The target is UPF0301 protein F8C82_04375 from Flavobacteriia, and the chain shown may be only one domain of it.

Target sequence: MEIPTTGKLLIAEPFLGDPNFDRSVILITDHGEDGTVGYVLNRPLDLKVDSVIPDFPAFDAPLYNGGPVEQSNLYFLHKRPDLFEDCIKIDENLCWGGDFERLKEVVELGLLLPSDIRFFLGYSGWGKGQLQAELSEKSWRILPLDTIRLFDESPENFWKAAINQLGGDYQLWANAPSDPLLN

Starting binder, a minibinder of 69 residues: LSSLRNFVLFDSEEGLFLINTGEENKLSIFVMTEDGVYKITAEGVDVAEFEDSDEIGEYAVEKYKEALQ

Co-folded model of the target and the binder:
């Protein structure tokens, strides 16, 4: 059984039955004794960051629904630690956060591209022992981050690509329609 | 780490609402529907008058319905 750690993906099992997480791919950004935090990578909203934040520089980047917790808050993941003095390393060339005024500055100067960054409203959270219980119930599979190309590929295919990598009966379910009554 | 704590995301029968609550004396309301995304501005609104985010969401739905008339 694979162990959840920062930088790993949680892949929703087919027919999970929770609309918040059905066919979701979640990046774990923090994992410890007290719980786990992650972001749903494949739930885009039909809104752009520069439309909803006053005085944000022109920037063609969509918002994502990162999960049901603290959806009043905006978070971001990026691959430009060279541009930010403070950010948290998630994996090689993947960082969480940074100063928001610095973010606006590097966008205004043209130093950061939309393909370098992803914005989330809210996050997904598990309390102490909760993720382990869900893994024991086979609600999730764990895969390495390089199963997907977070910044280089359309997120609509992340779940299917991940499920197809697992082989066996998973390939059957990955190729079924999203309405799975009889596939 | 800085975060922006200026939004309400509210799911309703009318659509998915994103409300910017961080502007002085106004709410900017974005409504994502099957037919497109609509923006409504409610001027003269003090966020402190609302008890919680659900009340802000319900207010935004009412403003959207008024704009459709």
């Amino acid at each position: 059984m694979e162990i959840p750690t920062t930088g790993k993906l949680l892949i929703a099992e087919p027919f999970l039955g929770d609309p918040n997480f059905d066919r979701s791919v979640i990046l774990i950004t923090d994992h410890g004794e007290d719980g786990t935090v992650g972001y749903v990578l494949n739930r885009p909203l039909d809104l752009k960051v520069d439309s909803v934040i006053p005085d944000f520089p022109a920037f063609d980047a969509p918002l994502y629904n990162g999960g049901p917790v603290e959806q009043s808050n905006l978070y971001f993941l990026h691959k430009r630690p060279d541009l930010f003095e403070d950010c948290i390393k998630i994996d090689e060339n993947l960082c969480w956060g940074g100063d928001f005024e610095r973010l606006k500055e590097v966008v205004e100067l043209g130093l950061l591209l939309p393909s370098d960054i992803r914005f989330f409203l809210g996050y997904s959270g598990w309390g102490k022992g909760q993720l382990q219980a869900e893994l024991s119930e086979k609600s999730w599979r764990i895969l390495p981050l390089d199963t997907i190309r977070l910044f280089d590929e359309s997120p609509e295919n992340f779940w299917k690509a991940a499920i197809n990598q697992l082989g066996g009966d998973y390939q059957l379910w990955a190729n079924a329609p999203s309405d799975p009554l009889l596939n | 780490l800085s975060s922006l704590r200026n939004f309400v995301l509210f799911d309703s029968e009318e659509g998915l609402f994103l409300i910017n609550t961080g502007e002085e004396n106004k709410l900017s309301i974005f409504v994502m529907t099957e037919d497109g995304v609509y923006k409504i501005t409610a001027e003269g609104v003090d966020v402190a008058e609302f008890e919680d985010s659900d009340e802000i969401g319900e207010y935004a739905v009412e403003k959207y319905k008024e704009a459709l008339q």

Every structure and every outcome described here was computed; none was measured in an assay.

The first trial made two swaps in the third strand of the binder, F to V at position 30 and M to P at position 32. The pair was predicted to bind worse than the parent, here the starting design. In the parent, the binder's F30 lay against the target's L47, S51 and V52, and its neighbor M32 covered the target's D46 and L47. With both changed, the model no longer placed the binder with confidence. Valine offers less surface than phenylalanine, and proline lacks the backbone N-H that strands commonly use, so either swap could be at fault. The parent stayed as it was.

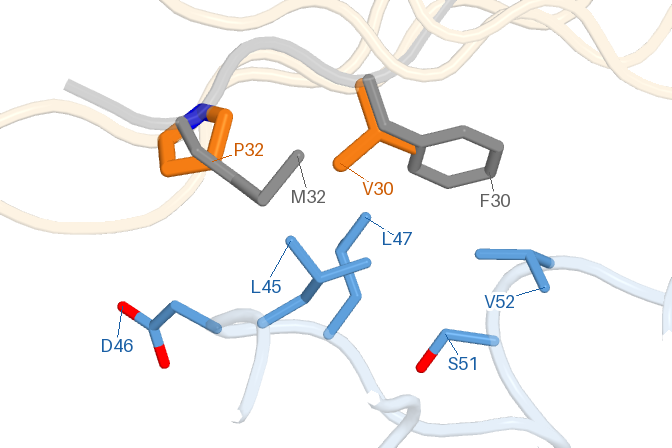
F30V and M32P, laid onto the parent's pose, near target residues L45, D46, L47, S51 and V52; the old side chains are gray, the new ones orange and the target's residues blue. Throughout, dashed lines are the polar contacts of just the one model drawn; the text counts only contacts that most of the models share.

The second trial changed L to S at position 4, in a loop, and F to S at position 7, in the first strand. Together they were predicted to be severely damaging. L4 had rested on the target's I53, L74 and F100, while F7 had filled a patch made by V52, I53, S72 and L121. Both also paired backbone to backbone with the target, L4 with L74 and F7 with S72. The modelled placement was lost, probably because two small polar side chains cannot replace that much greasy contact. The parent was kept.

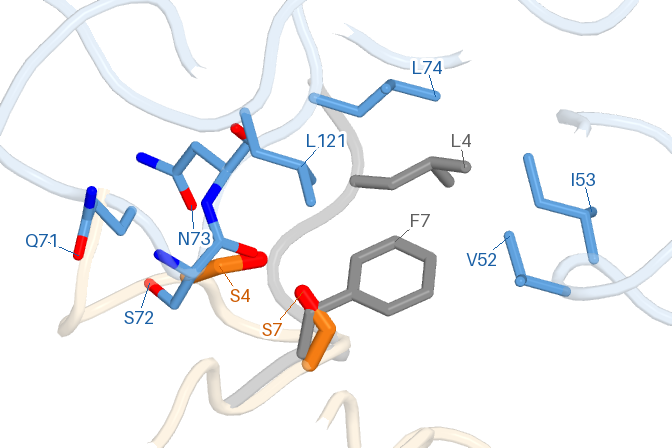
L4S and F7S, laid onto the parent's pose, near target residues V52, I53, Q71, S72, N73, L74 and L121.

The third trial tested position 30 alone, with F to N. This single swap was predicted to be far worse than the parent. The phenylalanine's contacts with the target's L47, S51 and V52 had no dependable replacement, and the model gave no trustworthy arrangement of the two chains. Asparagine is smaller and polar, a likely mismatch for the hydrophobic L47 and V52. The parent did not change.

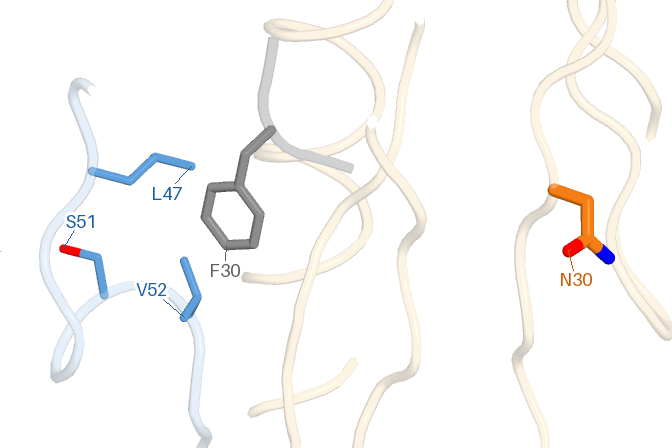
F30N, laid onto the parent's pose, near target residues L47, S51 and V52.

Trial four paired F to L at position 30 with M to Y at position 32. The prediction was again much worse binding. Leucine is still greasy, so loss of hydrophobic character cannot be the whole story at position 30; the missing aromatic ring may matter. Tyrosine at position 32 put a bulkier, partly polar group where methionine had met the target's D46 and L47. The model was unsure of the resulting interface, and the pair cannot be split into separate effects. The parent remained in place.

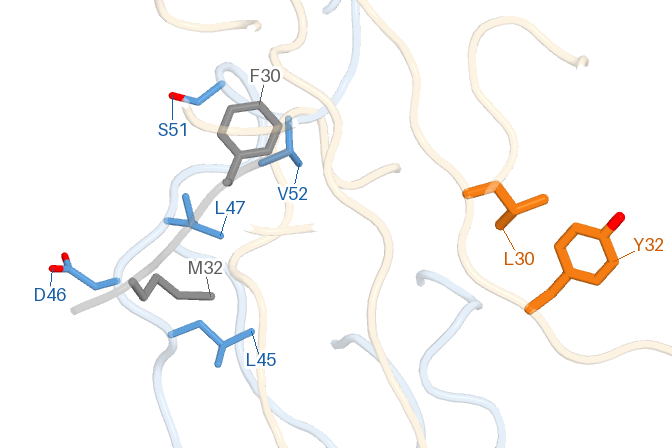
F30L and M32Y, laid onto the parent's pose, near target residues L45, D46, L47, S51 and V52.

Trial five turned to the loop near the start of the binder, with S to F at position 3 and R to S at position 5. The two swaps were predicted to be advantageous, and the design carrying them became the parent. S3 had come only marginally close to the target's N73 and L74; F3 lay firmly against N73 and Y75. R5 had packed along N73, whereas S5 formed a hydrogen bond with it. The new aromatic surface beside Y75 plausibly helped, though the trial does not separate the two swaps.

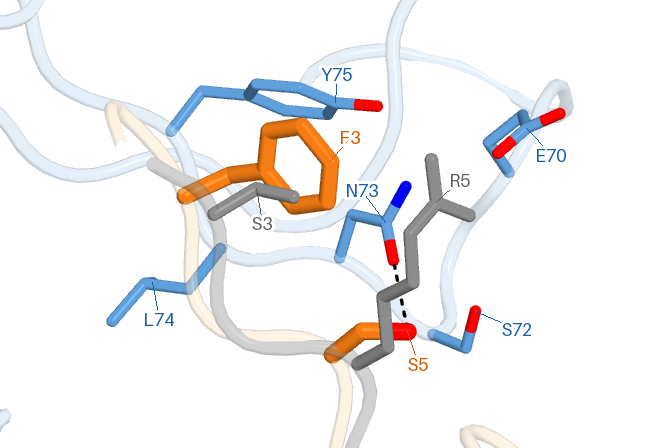
S3F and R5S near target residues E70, S72, N73, L74 and Y75.

Trial six replaced that new F with I at position 3 and changed V to K at position 37, in the fourth strand. It was predicted to be far worse than the parent. F3 had covered the target's N73 and Y75, and V37 had touched D46. Lysine's positive charge might have been expected to suit the acidic D46, so charge alone does not account for the result. Isoleucine has no ring to set beside Y75, which may have contributed. No reliable pose emerged, and the parent was retained.

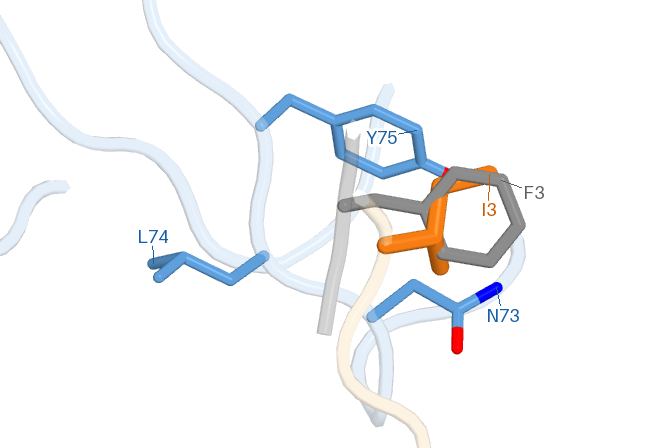
F3I near target residues N73, L74 and Y75.

Trial seven combined F to M at position 3 with L to I at position 18, in the second strand. The predicted effect was strongly damaging. Before the change, L18 sat among the target's L47, V52 and L121, and F3 met N73 and Y75. Both replacements are hydrophobic, so the problem may lie in shape rather than polarity, but the model's uncertain placement leaves the cause open. The parent carried on unchanged.

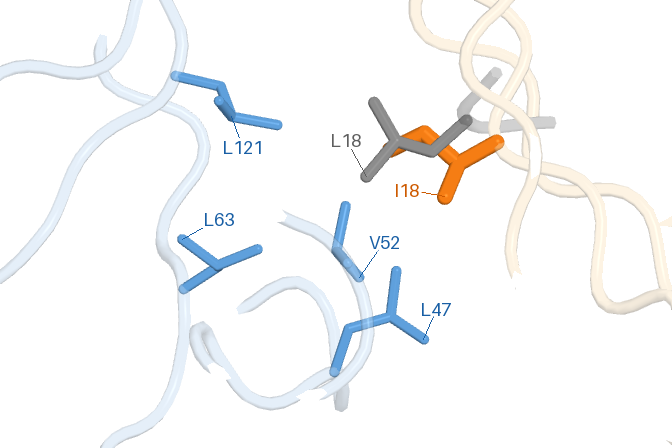
L18I near target residues L47, V52, L63 and L121.

In trial eight, F became W at position 7 and E became D at position 23, a loop residue. The outcome was predicted to be far worse. In the parent, F7 touched the target's V52, I53, S72, L74 and L121, and E23 lay against P54. Aspartate keeps glutamate's charge but is shorter; tryptophan is larger than phenylalanine and may not fit a site already in contact on so many sides. The interface could no longer be modelled with confidence, and the parent stood.

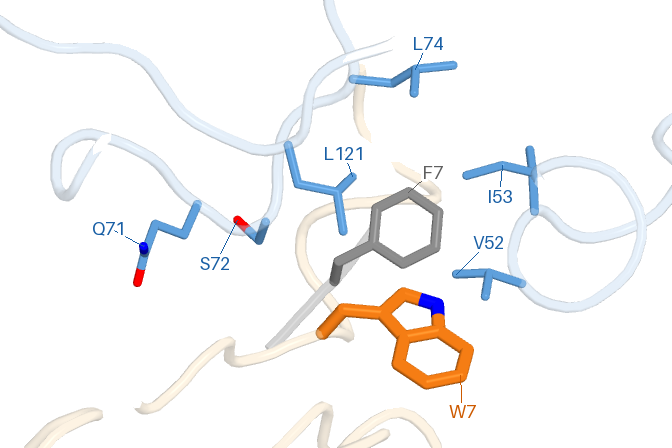
F7W near target residues V52, I53, Q71, S72, L74 and L121.

Trial nine kept the F to W swap at position 7 but joined it to L to F at position 18. Once more, binding was predicted to be much worse. These two binder residues share the target's V52 and L121, so enlarging both side chains at once may have overcrowded that region. The model found no convincing fit, and the parent was not replaced.

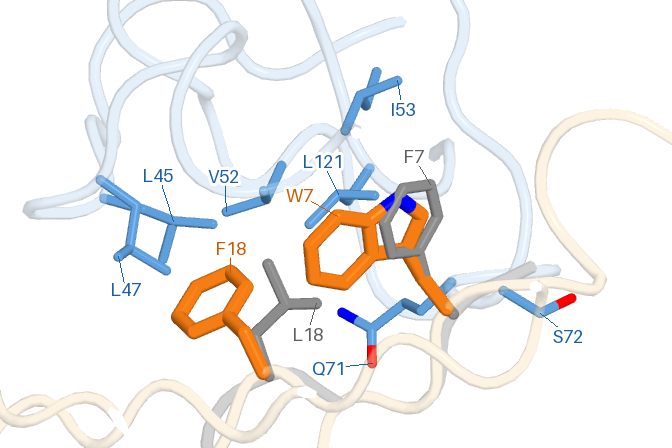
F7W and L18F, laid onto the parent's pose, near target residues L45, L47, V52, I53, Q71, S72 and L121.

Trial ten set T in place of F at position 3 and M in place of F at position 30. This was predicted to be heavily damaging. It removed two aromatic rings, one from beside the target's N73 and Y75 and the other from beside L47, S51 and V52. Methionine is hydrophobic but not aromatic, and threonine is small and partly polar. The loss of both rings is a reasonable explanation for the uncertain pose, although neither swap was tested alone here. The parent was left alone.

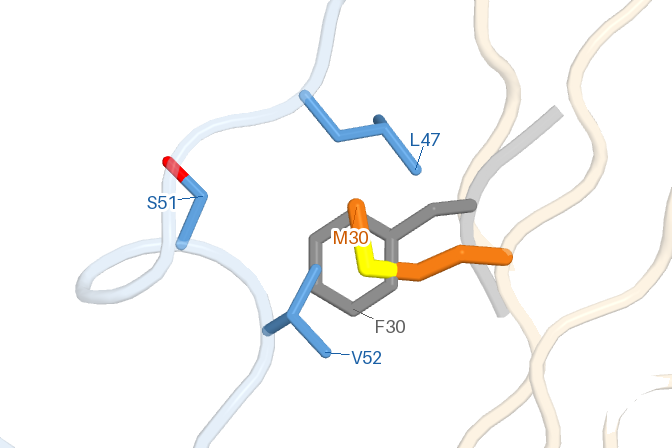
F30M near target residues L47, S51 and V52.

Trial eleven isolated position 32, with M to Q. On its own, the swap was predicted to be far worse than the parent. M32 had rested against the target's L45, D46 and L47. Glutamine is similar in length but polar, so it probably suits the two leucines poorly. The computed complex lost its definition, and the parent was kept.

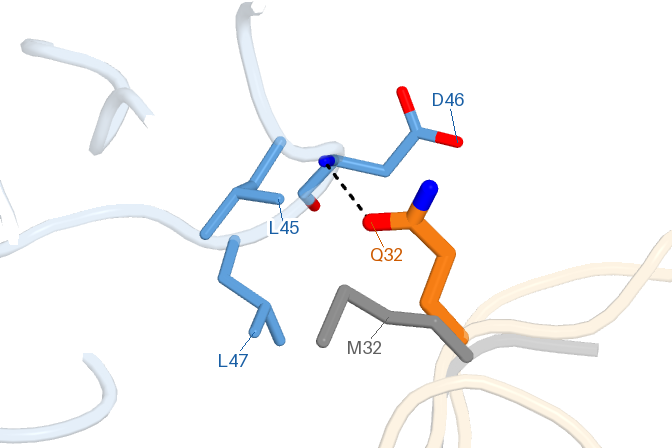
M32Q near target residues L45, D46 and L47.

Trial twelve changed L to Q at position 1, the first residue of the binder. It was predicted to bind better, and the result became the parent. L1 had come only loosely near the target's G98. In the new model, the backbone of Q1 formed hydrogen bonds with D99 and with the backbone of F100, while the side chain of the neighboring S2 bonded to the backbone of G98. None of these bonds uses the glutamine side chain, so its benefit may be indirect: a polar group could be more at ease than leucine where little greasy contact was available.

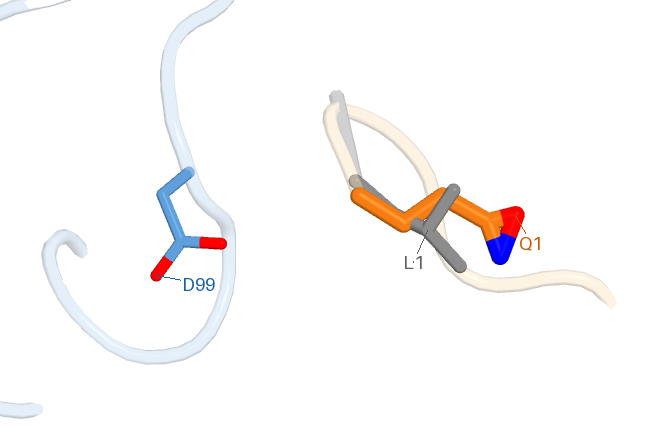
L1Q near target residue D99.

Trial thirteen brought back M to Q at position 32, now with F to W at position 30. The pair was predicted to be far worse. The glutamine had already been damaging by itself, so the result says little about tryptophan, except that it did not rescue the interface. The extra bulk may have fitted poorly against the target's L47, S51 and V52. With no dependable placement, the parent held.

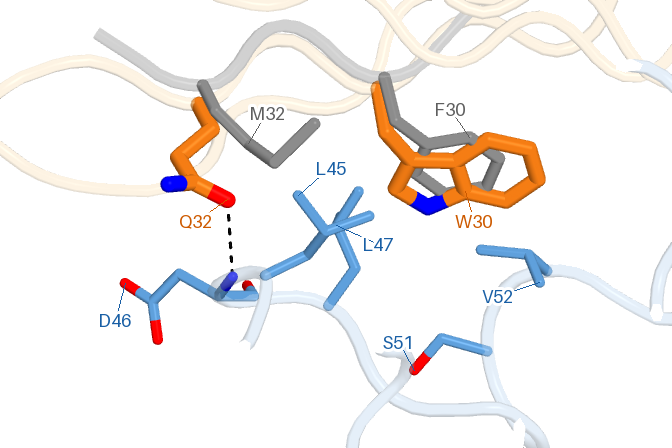
F30W and M32Q near target residues L45, D46, L47, S51 and V52.

Trial fourteen swapped F to Y at both position 3 and position 30. The prediction was a large loss. Tyrosine keeps the ring and adds a hydroxyl, so aromaticity alone was evidently not enough for this pair. The added polar group may have been unwelcome beside the target's L47 and V52 at position 30, but the model lost its confident pose and the two effects cannot be separated. The parent survived.

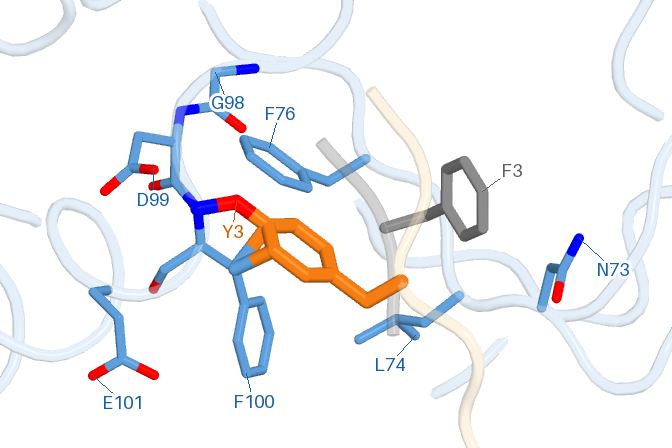
F3Y near target residues N73, L74, F76, G98, D99, F100 and E101.

Trial fifteen joined L to Y at position 4 with K to E at position 39, in the fourth strand. The pair was predicted to be strongly advantageous, and it supplied the next parent. Y4 kept what L4 had: contact with the target's I53 and F100, and the backbone pairing with L74. An aromatic ring may suit F100 better, but the unchanged list of contacts does not explain so large a gain. Position 39 had no lasting contact with the target before or after, and its share of the credit is unknown.

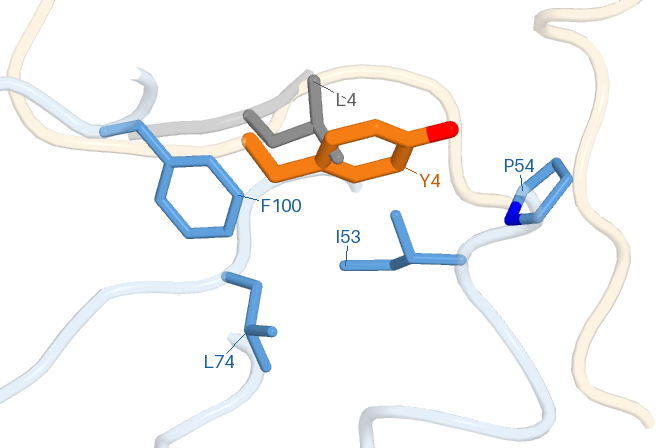
L4Y near target residues I53, P54, L74 and F100.

Trial sixteen put F in place of L at position 18 and R in place of N at position 20, both in the second strand. It was predicted to be worse than the parent. F18 kept the contacts with the target's L47, V52 and L121. N20 had bonded through its side chain to the backbone of V52; R20 did so to S51 and V52 and also packed on V52 and P54. Elsewhere, F7 gave up V52, I53 and its backbone pairing with S72, gaining only N73, while the backbone of L9 picked up a bond to S72. The local gains apparently did not repay the disturbance around F7. The parent was unchanged.

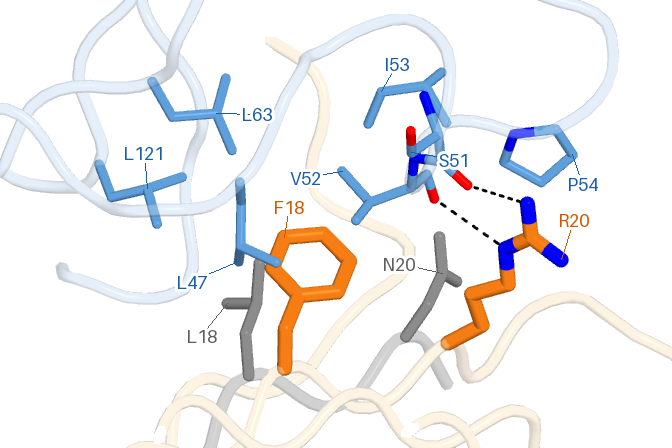
L18F and N20R near target residues L47, S51, V52, I53, P54, L63 and L121.

Trial seventeen returned to F to Y at position 3, together with L to I at position 16, in the second strand. It was predicted to bind worse. Y3 still met the target's N73 and Y75, and the only contact lost was L16's slight approach to L45. That is thin evidence for a cause, and the contacts do not settle which swap mattered. The parent was not displaced.

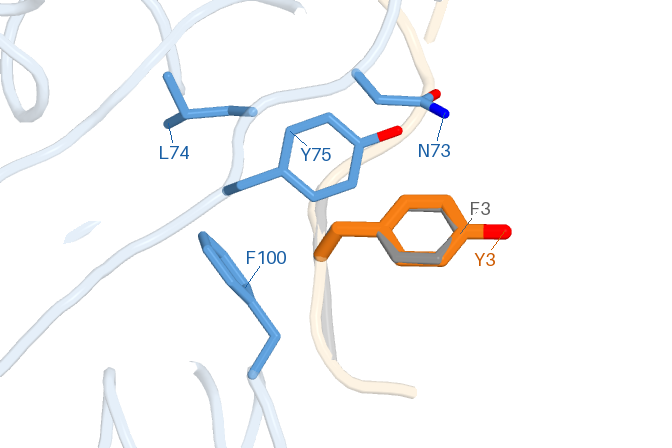
F3Y near target residues N73, L74, Y75 and F100.

The best design overall was therefore the one from trial fifteen, which carries L1Q, S3F, L4Y, R5S and K39E and is predicted to bind far better than the starting design.

Best design: QSFYSNFVLFDSEEGLFLINTGEENKLSIFVMTEDGVYEITAEGVDVAEFEDSDEIGEYAVEKYKEALQ

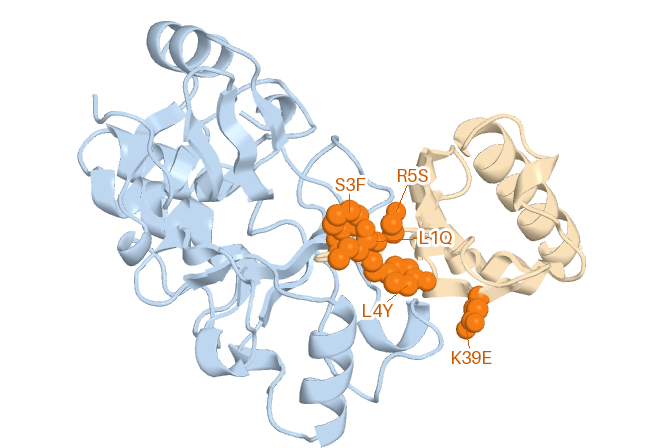
The whole complex, with the target in pale blue, the binder in pale orange and the side chains that differ from the start as orange spheres.

The predictions favor a binder that meets this target with a mostly hydrophobic face and a well-bonded leading loop. Position 30 favors phenylalanine against L47, S51 and V52: asparagine failed alone, and V, L, M, W and Y all failed in company. Position 32 favors methionine beside L45, D46 and L47; glutamine there is best avoided. Phenylalanine at 7 and leucine at 18 share V52 and L121, and every trial that altered either was unfavorable, though always alongside another swap. In the loop, phenylalanine at 3 suits N73 and Y75, serine at 5 can bond to N73, and tyrosine at 4 suits I53 and F100, with the caveat that these gains came from paired swaps. Glutamine at 1 has the clearest support, since it was tested alone, and it goes with backbone bonding at D99 and F100. Asparagine at 20, bonded to the backbone of V52, is worth keeping. Above all, the predictions advise against putting small or polar side chains in the greasy core, and against assuming that a larger or similar hydrophobic one will fit.